# Designing a minibinder for the molybdopterin synthase catalytic subunit

A tryptophan on one of the target's strands offers a broad aromatic surface, between a strand edge open to backbone pairing and helices rich in charged side chains. The target is the molybdopterin synthase catalytic subunit from a Sphingobacteriaceae bacterium, and the binder is a 93-residue miniprotein. All structures and binding effects here are computed predictions, not measurements.

Target sequence: MEDKNWYNFKFADGAITAEEIALSIKPQGTDKAAGAYAIFLGQVRQDTIEGKNVHAITYSSNEEMAKQAFLQIANDARAKFEVRSLSIIHSKEEVKGGELCLMVLVTCGHRKESFMACEYIVERLKKEVPIWGKEILEDETHLWKINK

Starting binder: NDDDDDYFGGRYSAGVVLKDKDGEWVRIRFNFPDGIPRAWLEASDDAIDEYIEQLEEIEEEIEEGEAEDDDEKEEVLEDLREFIEDLRELRDQ

This is the structural model for those sequences.
Amino acid sequence: MEDKNWYNFKFADGAITAEEIALSIKPQGTDKAAGAYAIFLGQVRQDTIEGKNVHAITYSSNEEMAKQAFLQIANDARAKFEVRSLSIIHSKEEVKGGELCLMVLVTCGHRKESFMACEYIVERLKKEVPIWGKEILEDETHLWKINK
Amino acid sequence: NDDDDDYFGGRYSAGVVLKDKDGEWVRIRFNFPDGIPRAWLEASDDAIDEYIEQLEEIEEEIEEGEAEDDDEKEEVLEDLREFIEDLRELRDQ
Repeated sequence: MEDKNWYNFKFADGAITAEEIALSIKPQGTDKAAGAYAIFLGQVRQDTIEGKNVHAITYSSNEEMAKQAFLQIANDARAKFEVRSLSIIHSKEEVKGGELCLMVLVTCGHRKESFMACEYIVERLKKEVPIWGKEILEDETHLWKINK
Repeated sequence: NDDDDDYFGGRYSAGVVLKDKDGEWVRIRFNFPDGIPRAWLEASDDAIDEYIEQLEEIEEEIEEGEAEDDDEKEEVLEDLREFIEDLRELRDQ
């Protein structure tokens, strides 16, 4: 069994809720040497693409490969920034525009390390994690017709 | 230098807006601008094979879709096919 008391990753079915974020912030076991938390929240934007609005993103992944990629990133961040704890949640399935699809929560002894580690982890995961997003597009004119 | 050793294969960055076989407008993007992360070798061969199968399903979805920009469609298909070929090569090491 891997030692996961400093690191946790999970998939959320659909959007990440505020309750999940709050529960992730509550420390497992008290770490009185941690002085800072840093959190990145990824939200699905309702961008306009070729005259159509992003209504949702449907995320899928190979879960084993995603877990290994996140673990490698986590271990590298720990070695580089002395991360004390790391929690990552990524959505799978559908996340609507305005909803949350990613949480990265890092604790370190001090704020500088927390910010640097959080940025490092987010930048790595964007390039290295095999999670697919298919953007579902919606024509505003069609939306009016559908709602009739 | 050492960061370049963390990746394998080419660089893959393309996307296309298409109407899929169900009539839904979608955007499919393929974005691994540094290549295949070598960390993926820590996954089992069975996991890599399953991922390749998933990528082949995405390739079929793109091929069957109706894109307004045929050049974008061809670019994403070329990148995806090269990525799959490089994944097979990596797995076979």

At the start, the binder's second strand pairs with target E135 and L137. Its second helix covers the tryptophan, target W132, and its first helix meets target M65, E128 and P130. Each round changes two binder positions in the running best and is compared with it.

## Round 1

With V to H at position 17 and R to H at position 29, predicted affinity falls. On the binder's first strand, H17 trades valine's contacts with target E50 and L137 for one with I49. On the second, the shorter, mostly neutral H29 loses arginine's salt bridge to target E135. Either loss could be responsible.

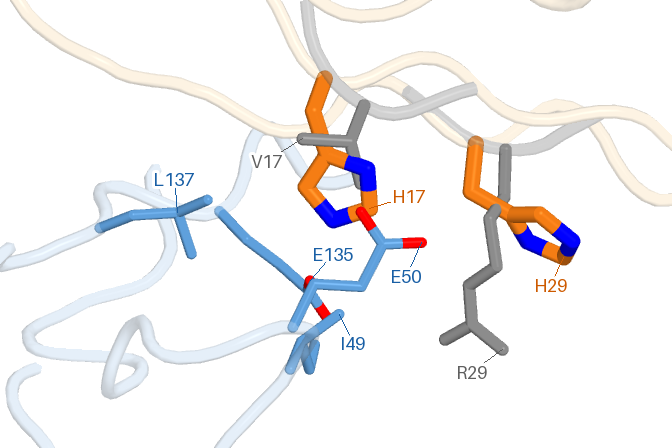
V to H at position 17 and R to H at position 29, near target I49, E50, E135 and L137, with old side chains gray, new ones orange and target residues blue. The close-ups each come from a single predicted structure, whose polar contacts are dashed; only those that persist from model to model count as bonds in the text.

## Round 2

The changes are E to Q at position 24 and A to Q at position 47, and predicted affinity rises. Strand residue Q24 still rests on target I136 and adds a hydrogen bond to the L137 backbone. In the second helix, A47 meets target N62 and E64, whereas the longer Q47 lies against M65 and hydrogen-bonds to Q68. Binder Q54 also gains bonds to target S61 and N62. The added polar contacts probably help, and both changes enter the running best.

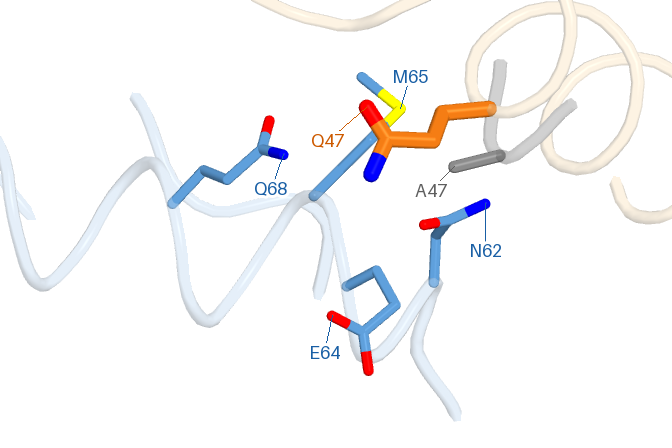
A to Q at position 47, with target N62, E64, M65 and Q68.

## Round 3

Predicted affinity falls with W to K at position 40 and E to H at position 42, both in the first helix. Binder W40 covers target M65, E128 and P130 and bonds to the E128 backbone. Lysine offers only a salt bridge to E128, likely a poor exchange for that nonpolar cover. Position 42 stays peripheral, and the binder shifts.

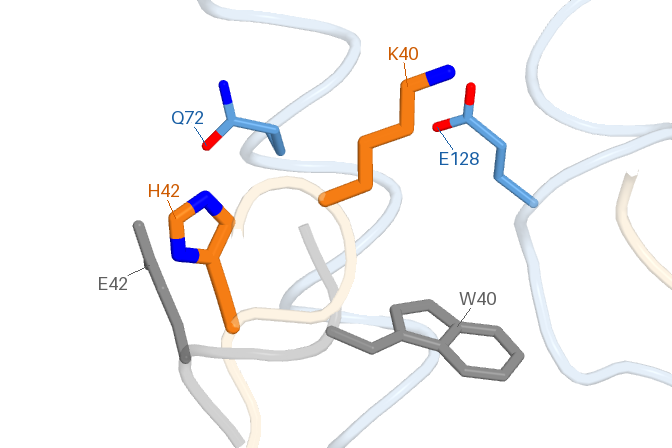
W to K at position 40 and E to H at position 42, near target Q72 and E128, with the old binder overlaid on the new pose.

## Round 4

E to S at position 42 comes with Y to N at position 51, and predicted affinity falls. Binder Y51, in the second helix, spans target N62, M65, P130 and W132, but asparagine reaches only the first two. Losing the ring probably matters more than losing binder E42's faint contact with target Q68.

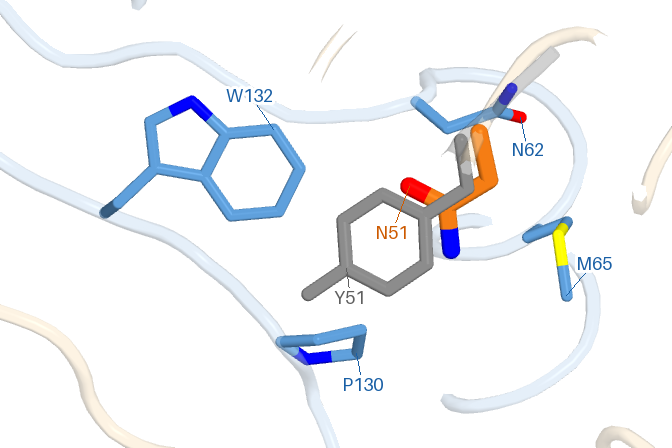
Y to N at position 51, with target N62, M65, P130 and W132.

## Round 5

After Q to N at position 54 and E to D at position 68, predicted affinity falls. Each side chain becomes one carbon shorter. Helix residue N54 loses glutamine's hydrogen bonds to the target S61 backbone and N62, along with its contact with W132. Loop residue D68 loses a salt bridge to target K52 yet remains near the like-charged E50. Reach seems to matter.

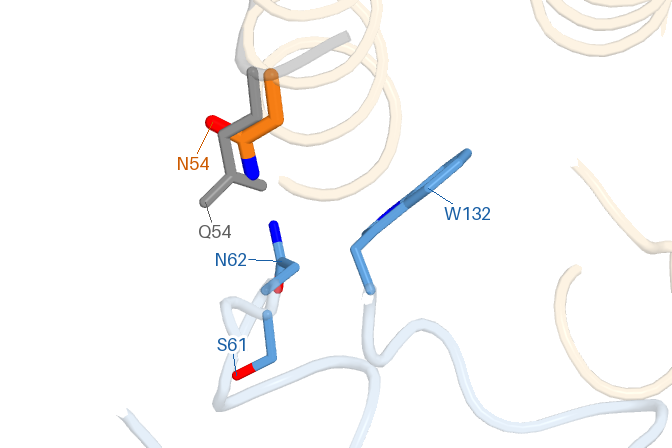
Q to N at position 54, with target S61, N62 and W132.

## Round 6

R to F at position 27 and Q to L at position 54 make predicted affinity fall sharply. Strand residue F27 keeps the backbone pairing and adds contact with target L137, but gives up arginine's salt bridge to E135. Binder L54 touches target S61 without glutamine's hydrogen bonds. The binder shifts, suggesting that nonpolar contact cannot replace these polar links.

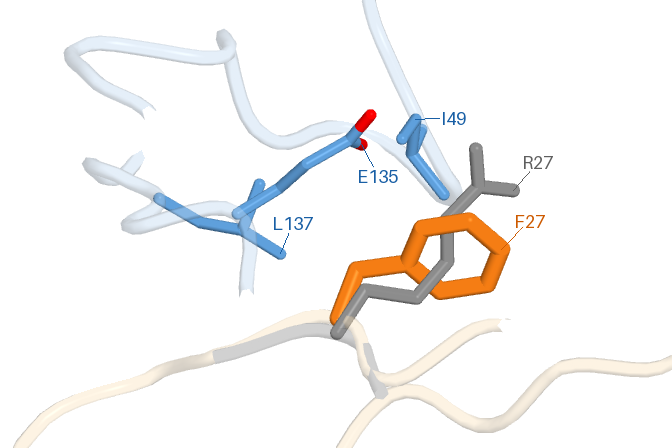
R to F at position 27, with target I49, E135 and L137.

## Round 7

With N to R at position 31 and I to R at position 48, predicted affinity falls steeply. On the second strand, N31 only brushes target K126, while R31 bonds to its backbone and lies against K126 and K127. Helix residue R48 loses isoleucine's light touch on target M65, and the binder moves. Extra positive charge beside two lysines may be costly, but the contacts alone do not explain so large a fall.

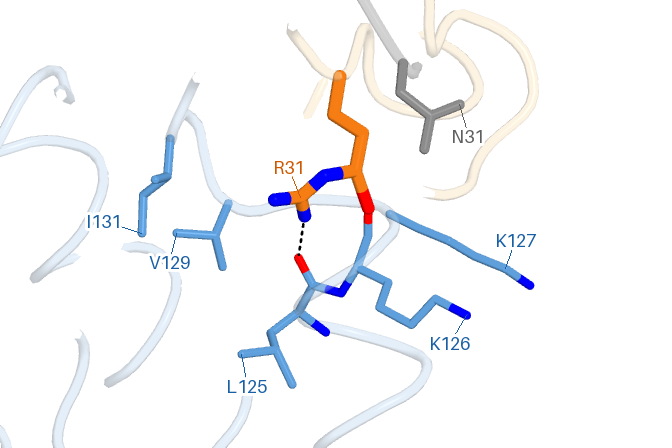
N to R at position 31, with target L125, K126, K127, V129 and I131.

## Round 8

The changes are R to L at position 27 and E to D at position 42, and predicted affinity falls. Binder L27 retains the backbone pairing but loses the salt bridge to target E135 and the contact with I49. Position 42 merely swaps one faint contact for another, so the missing arginine is the likelier cause.

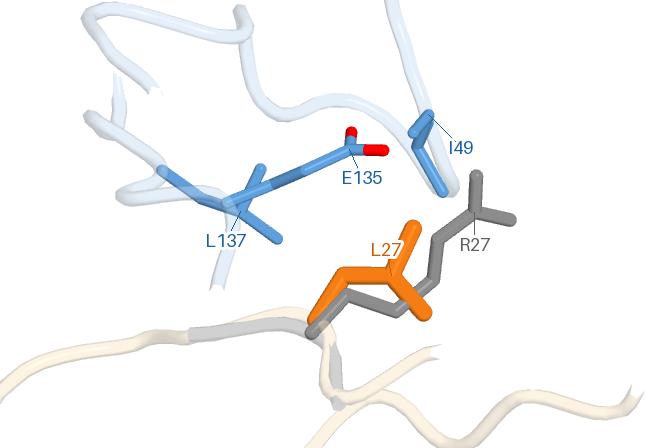
R to L at position 27, with target I49, E135 and L137.

## Round 9

Predicted affinity falls a long way with V to Y at position 26 and Y to E at position 51. Strand residue Y26 adds target I136 to valine's contact with K134. Binder E51, however, only grazes target N62, P130 and W132, and the pose changes. As in round 4, this largely nonpolar patch appears to need the ring.

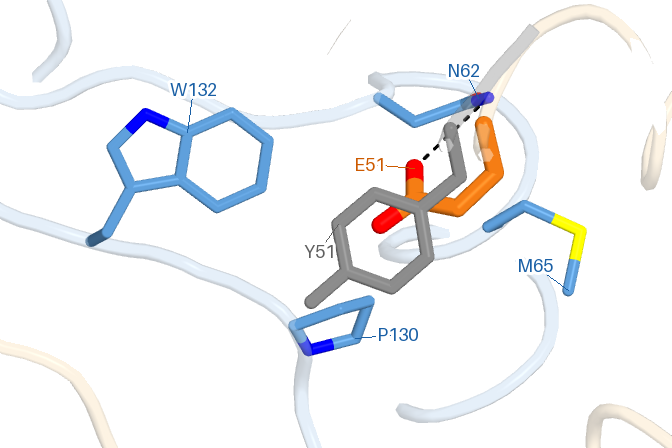
Y to E at position 51, with target N62, M65, P130 and W132.

## Round 10

R to K at position 27 is paired with W to R at position 40, and predicted affinity falls. Binder K27 keeps only the backbone pairing with target E135, so positive charge alone does not preserve the salt bridge. Binder R40 leaves target M65 and P130, scarcely reaching E128, and the binder shifts.

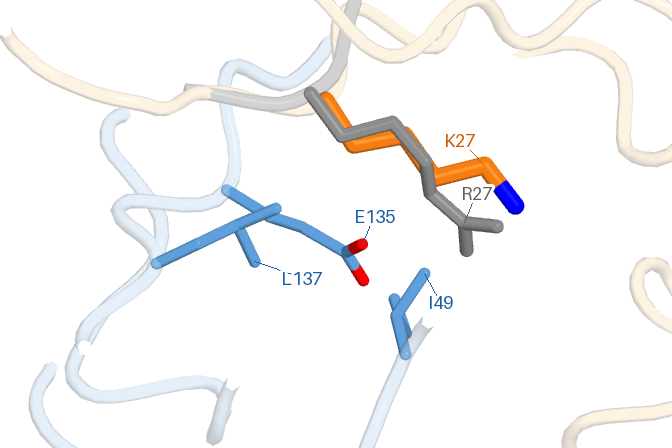
R to K at position 27, with target I49, E135 and L137.

## Round 11

Following Y to W at position 7 and P to S at position 37, both in loops, predicted affinity falls. Binder Y7 sits against target K127 and E128. In a shifted pose, W7 instead bonds to target H90 and touches L102, L125 and K126. Binder S37 loses proline's contact with target E128, and binder D34 loses its salt bridge to K127. These losses may outweigh the new packing.

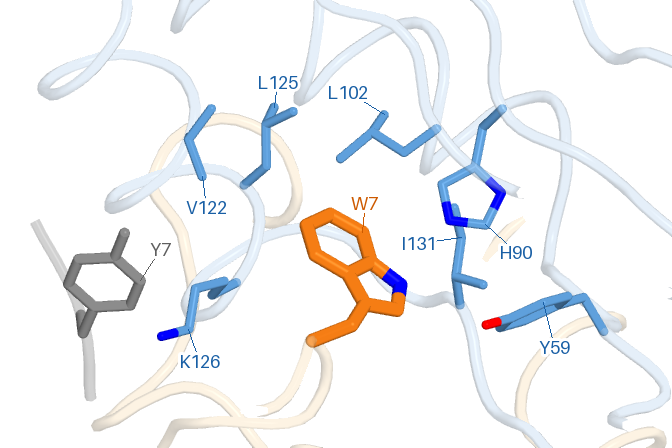
Y to W at position 7, near target H90, L102, L125 and K126, with the old binder overlaid on the new pose.

## Round 12

With R to P at position 11 and E to R at position 42, predicted affinity rises. Binder E42 only brushes target Q68, whereas the longer R42 hydrogen-bonds to Q72. Position 11 has no lasting target contact either way, though proline may restrict its loop.

That loop rearranges: binder D4 and D6 bond to target K126, D6 forms a salt bridge with R45, and Y7 moves from E128 to H90 and L125. Neither change can take sole credit, and both join the running best.

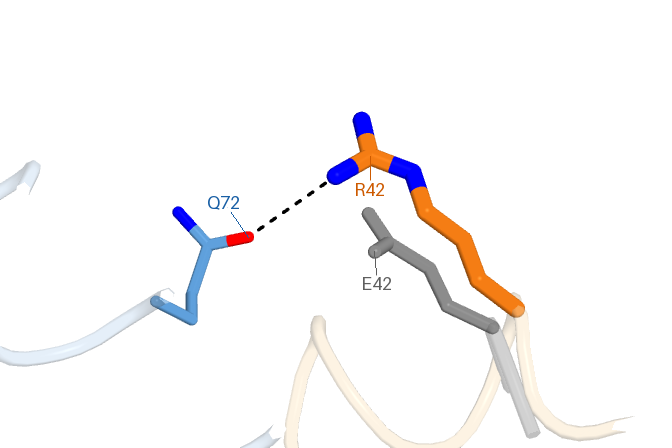
E to R at position 42, with target Q72.

## Round 13

F to Y at position 8 and N to A at position 31 make predicted affinity fall. Loop residue F8 now nestles against target I57, Y59, W132 and G133. Tyrosine keeps only the first two, perhaps because its hydroxyl fits poorly. Binder A31 cannot make the hydrogen bond that N31 now forms with the target K126 backbone.

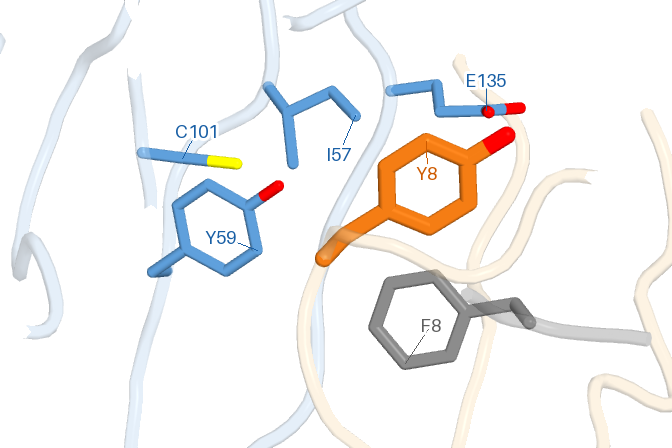
F to Y at position 8, near target I57 and Y59, with the old binder overlaid on the new pose.

## Round 14

Predicted affinity falls with Y to D at position 7 and W to Y at position 40. Binder D7 exchanges tyrosine's contacts with target H90 and L125 for a salt bridge to R45, while binder D6 loses its own bridge there. Binder Y40 preserves tryptophan's contacts with target M65, E128 and P130, which points to the loop as the likelier cause.

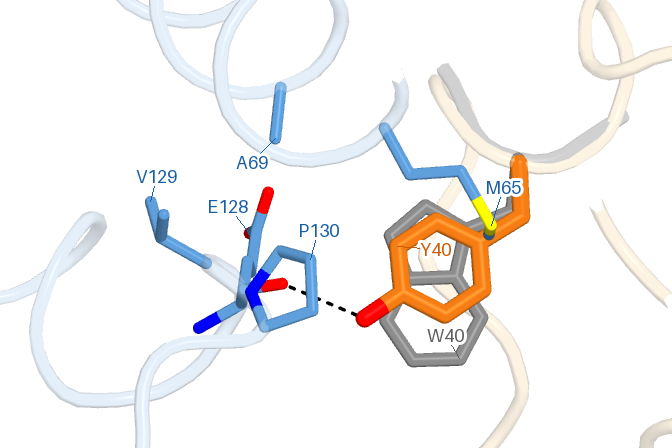
W to Y at position 40, with target M65, A69, E128, V129 and P130.

## Round 15

The changes are F to M at position 32 and Q to E at position 54, and predicted affinity falls sharply. Binder E54 still meets target N62 and W132 but loses the bond to the S61 backbone, plausibly because glutamate lacks glutamine's amide donor. Strand residue F32 only grazes target K127, and methionine loses even that. Effects on the binder's own packing might also contribute.

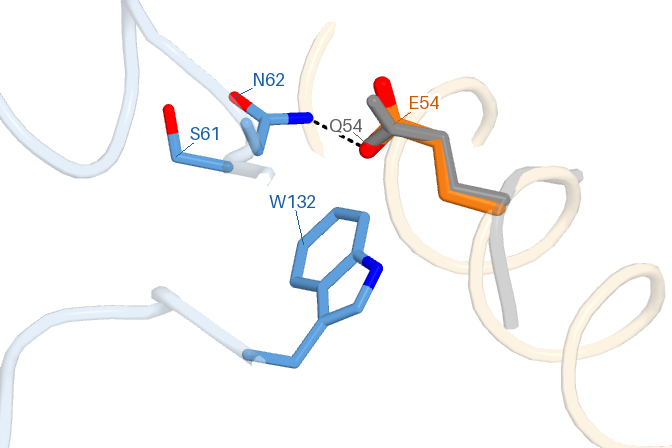
Q to E at position 54, with target S61, N62 and W132.

## Round 16

With Q to F at position 24 and W to L at position 40, predicted affinity falls steeply. Binder F24 loses glutamine's contacts with target I136 and L137. Binder L40 keeps target M65 but loses P130 and the E128 backbone bond, which leucine's side chain cannot donate. Binder R42 also lets go of target Q72, so two separate parts of the interface appear weakened.

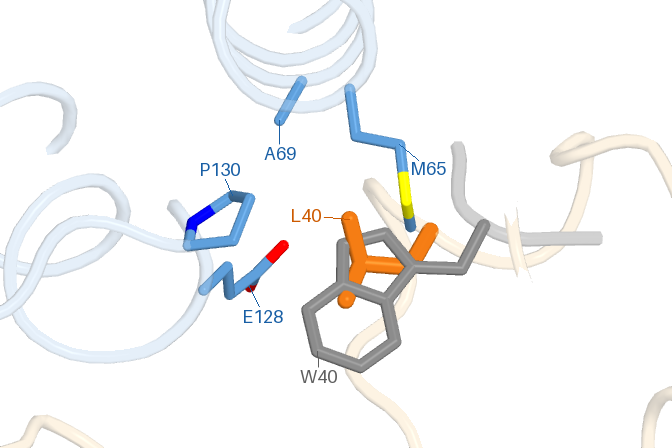
W to L at position 40, with target M65, A69, E128 and P130.

## Round 17

After F to W at position 8 and I to R at position 28, predicted affinity falls. The bulkier binder W8 reaches target H90, L102, L125 and I131 but leaves I57, W132 and G133, and the loop's bonds to target K126 disappear. On the second strand, R28 replaces a lightly touching isoleucine and puts positive charge beside target K134, which is probably unfavorable.

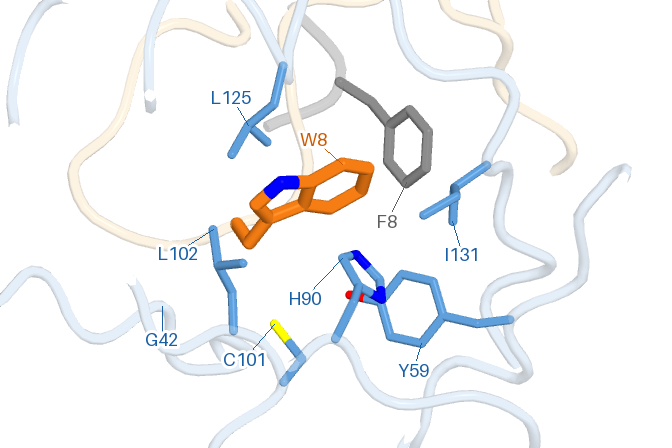
F to W at position 8, near target Y59, H90, L102, L125 and I131, with the old binder overlaid on the new pose.

## The final design

The best design overall comes from round 12. It carries P11, Q24, R42 and Q47, and has a confidently modelled interface and higher predicted affinity than the start.

Final binder: NDDDDDYFGGPYSAGVVLKDKDGQWVRIRFNFPDGIPRAWLRASDDQIDEYIEQLEEIEEEIEEGEAEDDDEKEEVLEDLREFIEDLRELRDQ

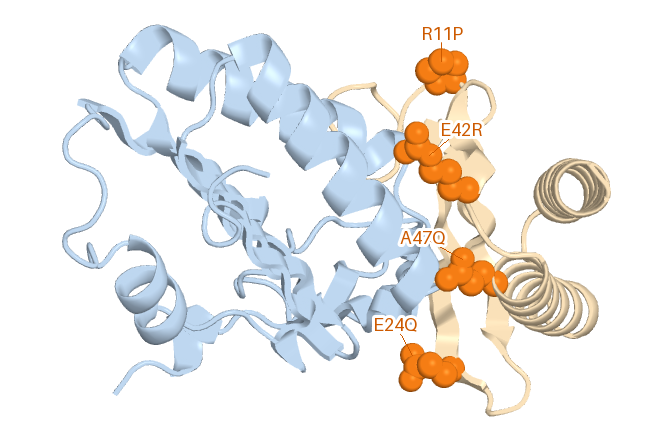
The final complex, with the target pale blue, the binder pale orange and side chains that differ from the start as orange spheres.

## What this target wants

Because changes come in pairs, individual preferences are inferences. The predictions favor aromatic cover of the nonpolar surfaces: binder F8 and Y51 against target W132, W40 over M65 and P130, and Y7 against H90 and L125.

They also favor backbone pairing along target G133 to L137, with binder arginines at 27 and 29 forming salt bridges to E135. Polar side chains need the right reach and hydrogen-bond donors: binder Q54 for target S61 and N62, Q24 for the L137 backbone, Q47 for Q68, and R42 for Q72.

The predictions disfavor replacing the rings at binder positions 7, 40 and 51 with charged or small side chains, enlarging F8, substituting R27 or Q54 even conservatively, and adding arginines beside target K126, K127 or K134.